Designing an antibody Fv against a KTSC domain-containing protein from Bacillales

Target sequence: MTNHISGGNTVKSNRIKTVQVYKRDKWNMLNVEINGKTLILREISEEWGEECHTFLSRPAMMHWAEERFSPERFKGTEEERRQILENFRNI

Starting Fv, numbered sequentially along each chain: VH: EVQLVQSGAEVKKPGSSVKVSCKASGYTFTSYSIHWVRQAPGQGLEWIGEIYIYYDIEKYNQKFKDRATLTVDKSTSTAYMELSSLRSEDTAVYYCARKWSNDRGAALLVWGQGTLVTVSS VL: DIQMTQSPSSVSASVGDRVTITCKASQSIDDDLAWYQQKPGKSPKLLIYKTNNLASGVPSRFSDSGSGTDFTLTISSLQPEDFATYFCQQRKGGPITFGGGTKVEIK

A model of the two together, with the target as the first chain:
Amino acid sequence: MTNHISGGNTVKSNRIKTVQVYKRDKWNMLNVEINGKTLILREISEEWGEECHTFLSRPAMMHWAEERFSPERFKGTEEERRQILENFRNI
Amino acid sequence: EVQLVQSGAEVKKPGSSVKVSCKASGYTFTSYSIHWVRQAPGQGLEWIGEIYIYYDIEKYNQKFKDRATLTVDKSTSTAYMELSSLRSEDTAVYYCARKWSNDRGAALLVWGQGTLVTVSS
Amino acid sequence: DIQMTQSPSSVSASVGDRVTITCKASQSIDDDLAWYQQKPGKSPKLLIYKTNNLASGVPSRFSDSGSGTDFTLTISSLQPEDFATYFCQQRKGGPITFGGGTKVEIK
Repeated sequence: MTNHISGGNTVKSNRIKTVQVYKRDKWNMLNVEINGKTLILREISEEWGEECHTFLSRPAMMHWAEERFSPERFKGTEEERRQILENFRNI
Repeated sequence: EVQLVQSGAEVKKPGSSVKVSCKASGYTFTSYSIHWVRQAPGQGLEWIGEIYIYYDIEKYNQKFKDRATLTVDKSTSTAYMELSSLRSEDTAVYYCARKWSNDRGAALLVWGQGTLVTVSS
Repeated sequence: DIQMTQSPSSVSASVGDRVTITCKASQSIDDDLAWYQQKPGKSPKLLIYKTNNLASGVPSRFSDSGSGTDFTLTISSLQPEDFATYFCQQRKGGPITFGGGTKVEIK
């Protein structure tokens, strides 16, 4: 994306940013795409396929993440769980 | 309405290739994988593979890995399946399909109308 | 790969009969099983997903049961529009596989 200035007006292009929250391997990963206020979460897993969510705020995304990666639901180490949640917070 | 519309029937000679298209509408194309499934006349369903469009990752049934190629054109919301080195056994109806919802699982709710590919000498 | 063995391959039944179709997975697929109906010349139609979840618009005479490796589809009172071929489908960590199909013929 590039900024463009012409004739006393400033034309700015938005940049879509993608954050990889985790990648265990090719078939087990979670990315969040940020486009303005919109956050699109895409997770794939060899166990259950794919899941996609659209959030209109970071608090909504964090609520989902805390449920998805709660100690009761997460099947991995506590260190992995905490790192994943920290990665969400740094989006 | 979510729809998958496929290209028309094709008649091919052995040894050639075929490329079937699947145009998606009614949803965000990059948010769901597209699956390809075929059905030989009078036979059951056989999964060819899937493409996770957002991630640009393909997964193939091992049977087809050396001959099938799954691609997309994001600008036209169109998925493609190309099958090379065609044989008479490849005569089948080829379907594209998409899963039901944002939720987990791989149940295929939305199917294209099918594309008959006939391979004959 | 997980193989799905479906039986019977065909069944003839009368309107009003209870019809049961079975699928057996070569290893546990938990409850990640779907059932499809396919009429001649048509694309498959999803009936049930993730065991016990009836797809929208599917009549309540369709149900399924099972977990692990053994699954059944039941049509509680067969109707004329139910003649079709039925397939099970699984996905758990590997390629999608389908059962061989069961043709239901109405007499």

All structures and binding outcomes here are computed predictions, not measurements.

1. The first mutant has arginine in place of H:Ser33, phenylalanine in place of H:Asn102, tryptophan in place of H:Arg104 and tyrosine in place of L:Asp32 (H: and L: mark the heavy and light chains; target residues have no prefix). The prediction is a large loss in affinity. Originally, H:Ser33 hydrogen-bonds to Glu50, while in CDR-H3, H:Asn102 hydrogen-bonds to Cys52 and H:Arg104 forms a salt bridge with Glu51. Bulky replacements may disrupt these polar pairings, but the mutant cannot be placed reliably on the target.

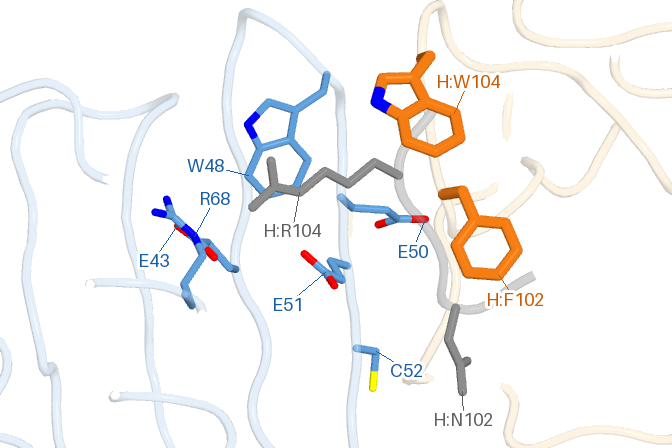
Tryptophan at H:104 and phenylalanine at H:102, overlaid on the starting pose near Trp48, Glu51 and Cys52, with old side chains gray, new ones orange and target residues blue. In every panel, a dashed line is a polar contact in that particular model; only those that persist from model to model count as bonds in the text.

2. This mutant puts arginine in place of H:Thr30, methionine in place of H:Ser33, leucine in place of H:Tyr54 and arginine in place of H:Tyr55. Versus the starting design, it is predicted to be much the weaker binder. Both CDR-H2 tyrosines lie against Arg42, and H:Tyr55 also covers Met29, Asn31 and Ile44. Removing their rings and adding positive charge near Arg42 could each be costly, although no dependable binding geometry emerges.

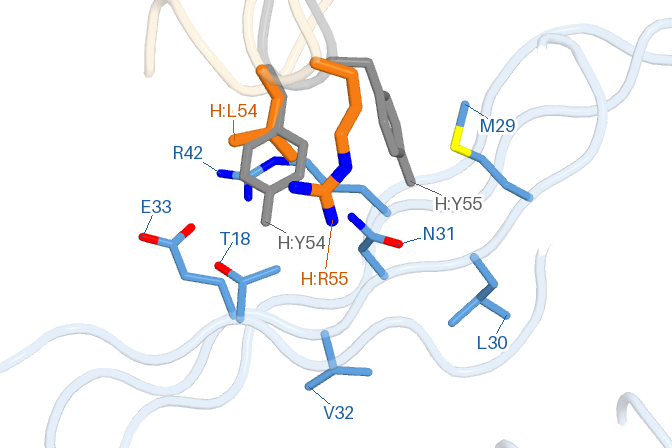
Arginine at H:55 and leucine at H:54, overlaid on the starting pose near Met29, Asn31 and Arg42.

3. With glycine in place of H:Tyr52, tyrosine in place of H:Arg104 and lysine in place of L:Arg91, the Fv is modelled as a far weaker binder than the starting design. Glycine cannot reproduce the side-chain packing of H:Tyr52 against Ile44 and Glu50, and tyrosine offers Glu51 no countercharge. The mutant's placement is uncertain, so these explanations are tentative.

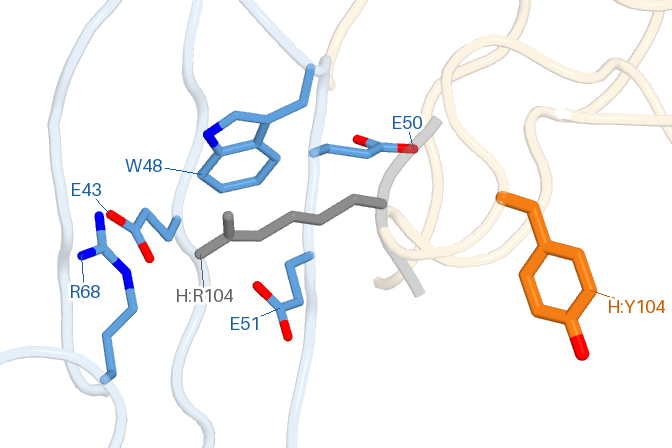
Tyrosine at H:104, overlaid on the starting pose near Trp48, Glu51 and Arg68.

4. Arginine in place of H:Ser31, histidine in place of H:Arg104 and phenylalanine in place of H:Gly105 likely diminish binding greatly, according to the model. H:Gly105 shares a backbone hydrogen bond with Trp48, a close approach that may leave little room for a ring. The mutant has no trustworthy pose to confirm this, and the starting design remains the best design so far.

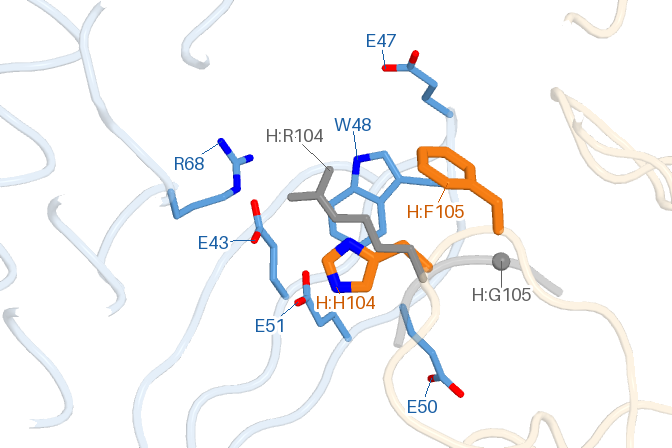
Histidine at H:104 and phenylalanine at H:105, overlaid on the starting pose near Trp48 and Glu51.

5. Asparagine in place of H:Ser31, isoleucine in place of H:Tyr52, glycine in place of H:Asn102 and serine in place of H:Gly105 render predicted binding far stronger, and all are carried forward. In CDR-H1, H:Asn31 hydrogen-bonds to Arg42 and rests against Cys52, both of which serine only grazed. H:Ile52 keeps the contacts with Ile44 and Glu50 and adds Trp27, a suitable partner for a hydrophobic side chain. H:Gly102 trades bonds to Cys52 for a backbone hydrogen bond to Glu51, while H:Ser105 loses the bond to Trp48. The pose shifts, bringing H:Tyr54 into a hydrogen bond with Glu33 and breaking those between H:Ser33 and Glu50. No single mutation can take the credit.

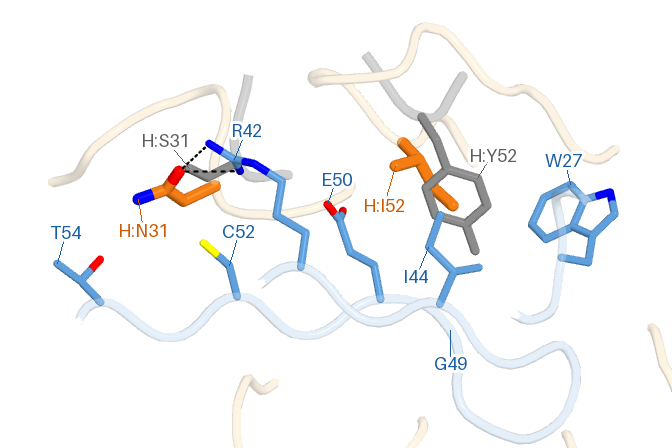
Isoleucine at H:52 and asparagine at H:31, with Trp27, Arg42, Ile44, Glu50 and Cys52.

6. The mutant with histidine in place of L:Arg91 is predicted to engage the target less strongly than the best design so far, and is dropped. This CDR-L3 arginine hydrogen-bonds to the Glu46 backbone and lies along Glu47 and Trp48, whereas histidine only brushes the latter two. Arginine's reach and charge probably suit this acidic stretch. A new salt bridge between L:Lys92 and Glu47 does not make up the difference.

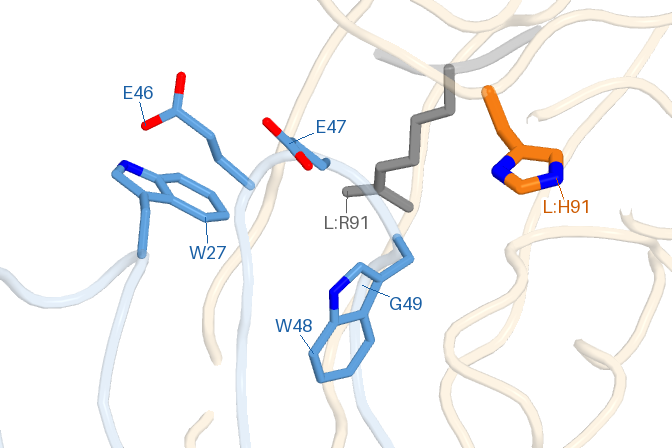
Histidine at L:91, with Glu46, Glu47 and Trp48.

7. Isoleucine in place of H:Thr30, glutamine in place of H:Glu58 and isoleucine in place of H:Trp100 give a computed gain in affinity, making this the best design so far. H:Ile30 skims Arg42, as threonine did, and now Glu50 too. Position H:58 stays at the fringe of Trp27, and H:100 has no lasting target contact before or after. The contacts do not explain the gain.

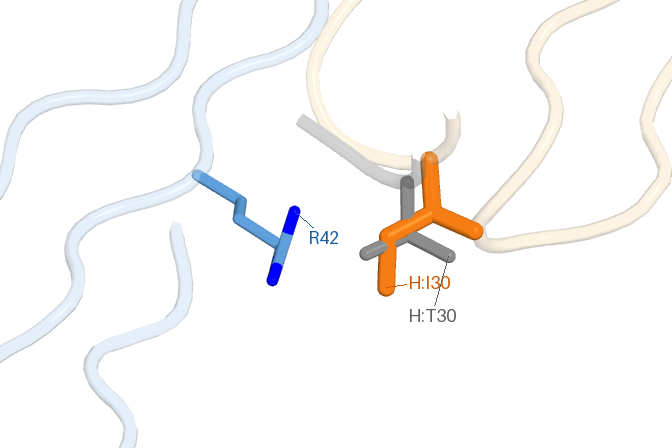
Isoleucine at H:30, with Arg42.

8. Next comes histidine in place of H:Ser105. Versus the best design so far, this mutant is expected to be the weaker binder, so serine stays. Either side chain makes only glancing contact with Trp48, but with histidine present, L:Arg91 loses its packing against that residue. A larger group in CDR-H3 may disturb the light chain's fit.

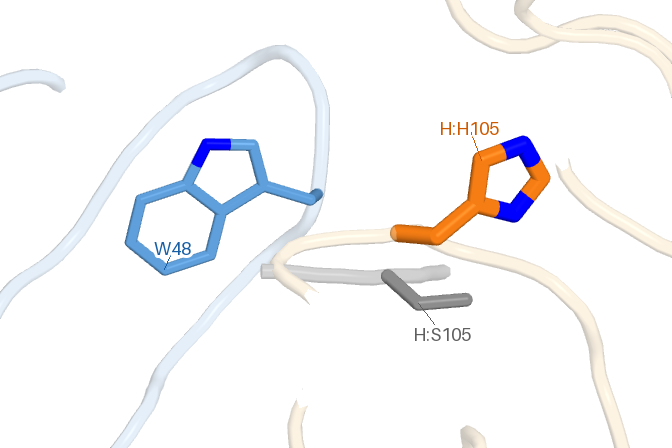
Histidine at H:105, with Trp48.

9. With valine in place of L:Asp32, the Fv is predicted to be about as effective a binder as the best design so far, and the mutation is not kept. This CDR-L1 aspartate scarcely reaches Glu47, and valine makes no persistent contact, so the position seems to contribute little.

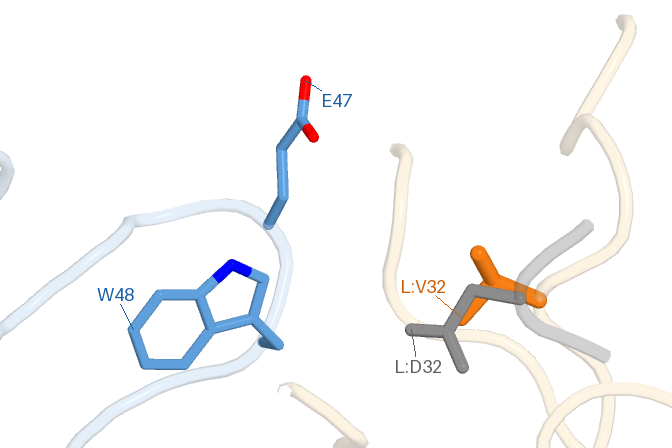
Valine at L:32, with Glu47 and Trp48.

10. Valine in place of H:Ser105, glutamine in place of both L:Asp30 and L:Arg91, and arginine in place of L:Lys92 are predicted to diminish binding greatly, and none is retained. The salt bridge from L:Asp30 to Lys75 disappears, L:Gln91 lacks the bond to the Glu46 backbone, and L:Arg92 gives up lysine's packing against Glu47. Together these changes plausibly loosen the light chain's hold.

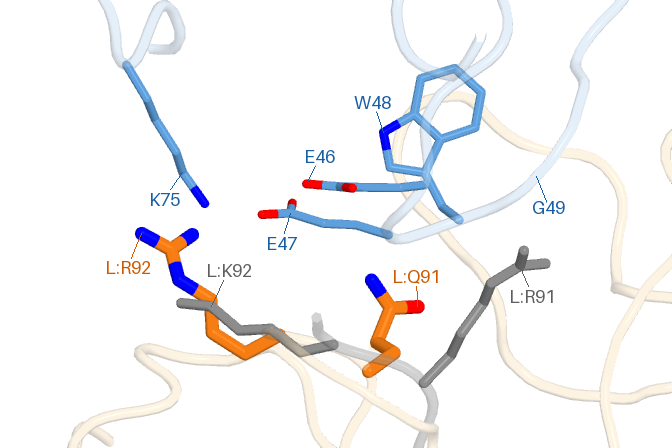
Glutamine at L:91 and arginine at L:92, with Glu46, Glu47, Trp48 and Lys75.

11. Asparagine in place of L:Asp32 and histidine in place of both L:Arg91 and L:Gly93 render modelled binding weaker than in the best design so far. L:His91 does meet Trp48 here, and hydrogen-bonds to the backbone of Glu47 instead of Glu46. The other two positions remain marginal or out of contact. Since histidine alone at L:91 also fares worse, losing arginine is the likeliest cause.

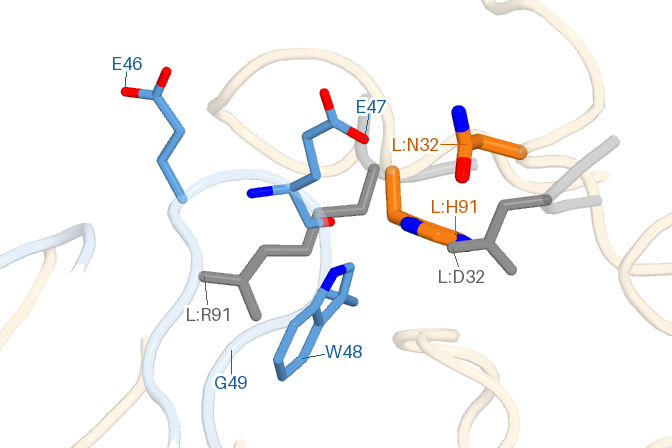
Histidine at L:91 and asparagine at L:32, with Glu46, Glu47 and Trp48.

12. The mutant with valine in place of L:Pro95 is computed to engage the target more strongly than the best design so far, and replaces it. Neither residue makes steady contact with the target, but H:Glu50 now settles against Trp27. Removing proline's backbone constraint may let CDR-L3 and the neighbouring heavy chain adjust, although the mechanism is uncertain.

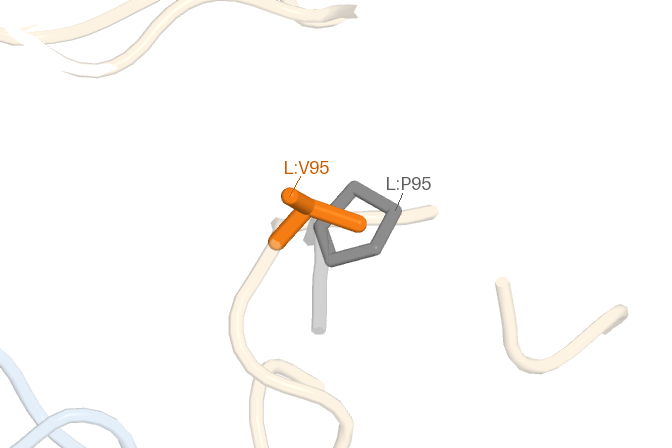
Valine at L:95, with no target residue near enough to be drawn.

13. Aspartate in place of H:Asn31, alanine in place of H:Glu50, valine in place of H:Lys59 and glutamine in place of H:Arg104 give a large predicted loss in affinity and are discarded. H:Asp31 gains a salt bridge to Arg42, and H:Gln104 preserves arginine's contacts while removing positive charge near Arg68 and Arg73. Both look favorable. However, although H:Val59 still meets Trp27, H:Ala50 and H:Ile52 no longer pack there. H:Tyr55 also loses its packing against Arg42, and L:Arg91 its bond to Glu46. These losses may outweigh the better charge matching.

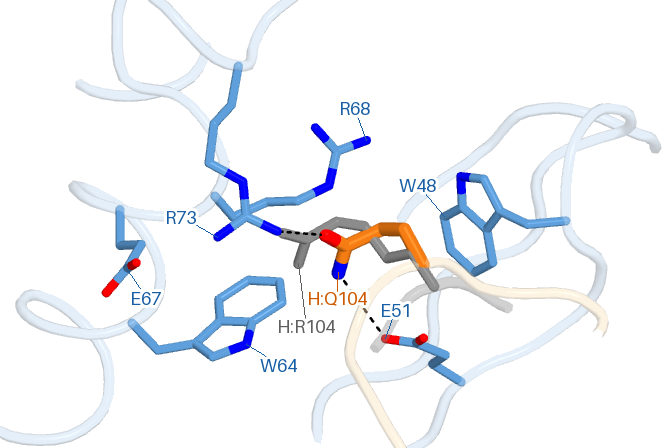
Glutamine at H:104, with Trp48, Glu51, Arg68 and Arg73.

14. This mutant has proline in place of H:Ile52 and methionine in place of both H:Tyr54 and L:Arg91. Versus the best design so far, it is predicted to bind far more weakly. Proline loses the contact with Ile44. H:Met54 still lies against Arg42 but has no hydroxyl to offer Glu33, and L:Met91 merely grazes Glu47. The salt bridge from L:Lys92 to Glu47 also goes. Methionine seems a poor substitute where a residue both packs and hydrogen-bonds.

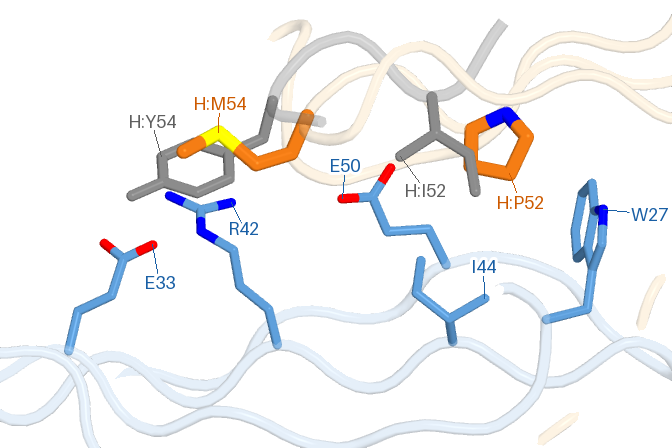
Proline at H:52 and methionine at H:54, with Trp27, Glu33, Arg42 and Ile44.

15. With tryptophan in place of H:Lys59, arginine in place of H:Gly102 and methionine in place of H:Arg104, the Fv is modelled as a weaker binder than the best design so far. H:Met104 retains the packing against Trp48 and Arg68, and H:Arg102, like glycine, hardly engages Glu51. H:Trp59 reaches Glu46 as well as Trp27, but H:Glu50 and H:Ile52 lose their packing against Trp27, as does H:Ile57 against Lys26. The large ring may displace its CDR-H2 neighbours.

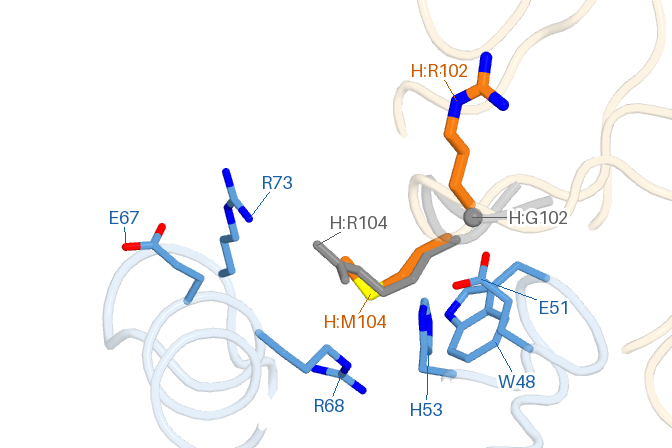
Methionine at H:104 and arginine at H:102, with Trp48, Glu51 and Arg68.

The best design overall is mutant 12, which also carries the mutations of mutants 5 and 7. It is predicted to bind far better than the starting design, with a confidently modelled interface.

Final sequence: VH: EVQLVQSGAEVKKPGSSVKVSCKASGYTFINYSIHWVRQAPGQGLEWIGEIIIYYDIQKYNQKFKDRATLTVDKSTSTAYMELSSLRSEDTAVYYCARKISGDRSAALLVWGQGTLVTVSS VL: DIQMTQSPSSVSASVGDRVTITCKASQSIDDDLAWYQQKPGKSPKLLIYKTNNLASGVPSRFSDSGSGTDFTLTISSLQPEDFATYFCQQRKGGVITFGGGTKVEIK

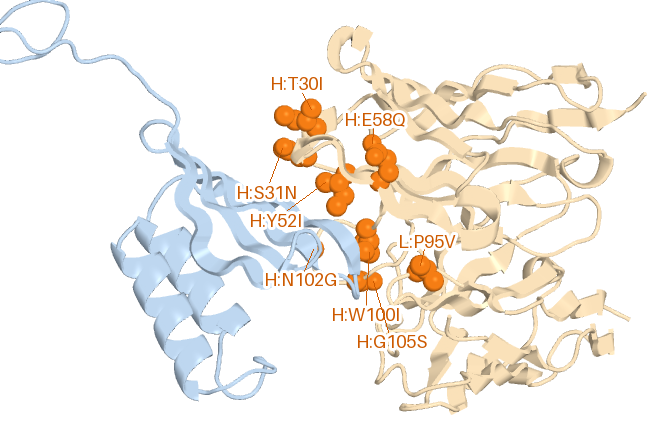
The whole final complex, with the target pale blue, the binder pale orange and side chains that differ from the start as orange spheres.

The predictions favor a binder whose CDR-H2 covers Trp27, Met29, Arg42 and Ile44. Hydrophobic H:Ile52 joins H:Glu50, H:Ile57 and H:Lys59 around Trp27, while tyrosines at H:54 and H:55 combine packing with hydrogen bonds to Glu33 and Asn31. Nearby, H:Asn31 gives Arg42 a polar partner. In CDR-H3, the favored design has small residues at H:102 and H:105, a positive H:Lys99 for Glu51, and a long side chain, H:Arg104, against Trp48 and Arg68. In the light chain, it has L:Arg91 and L:Lys92 facing the acidic Glu46–Glu47 loop, a negative L:Asp30 for Lys75, and valine rather than proline at L:95.

Single mutations support the choices at H:105, L:91 and L:95; the rest are inferred from contacts and combined mutations. The predictions argue against replacing L:Arg91 or the tyrosines at H:54 and H:55, adding bulk at H:105, and giving up packing around Trp27, even in exchange for a new salt bridge.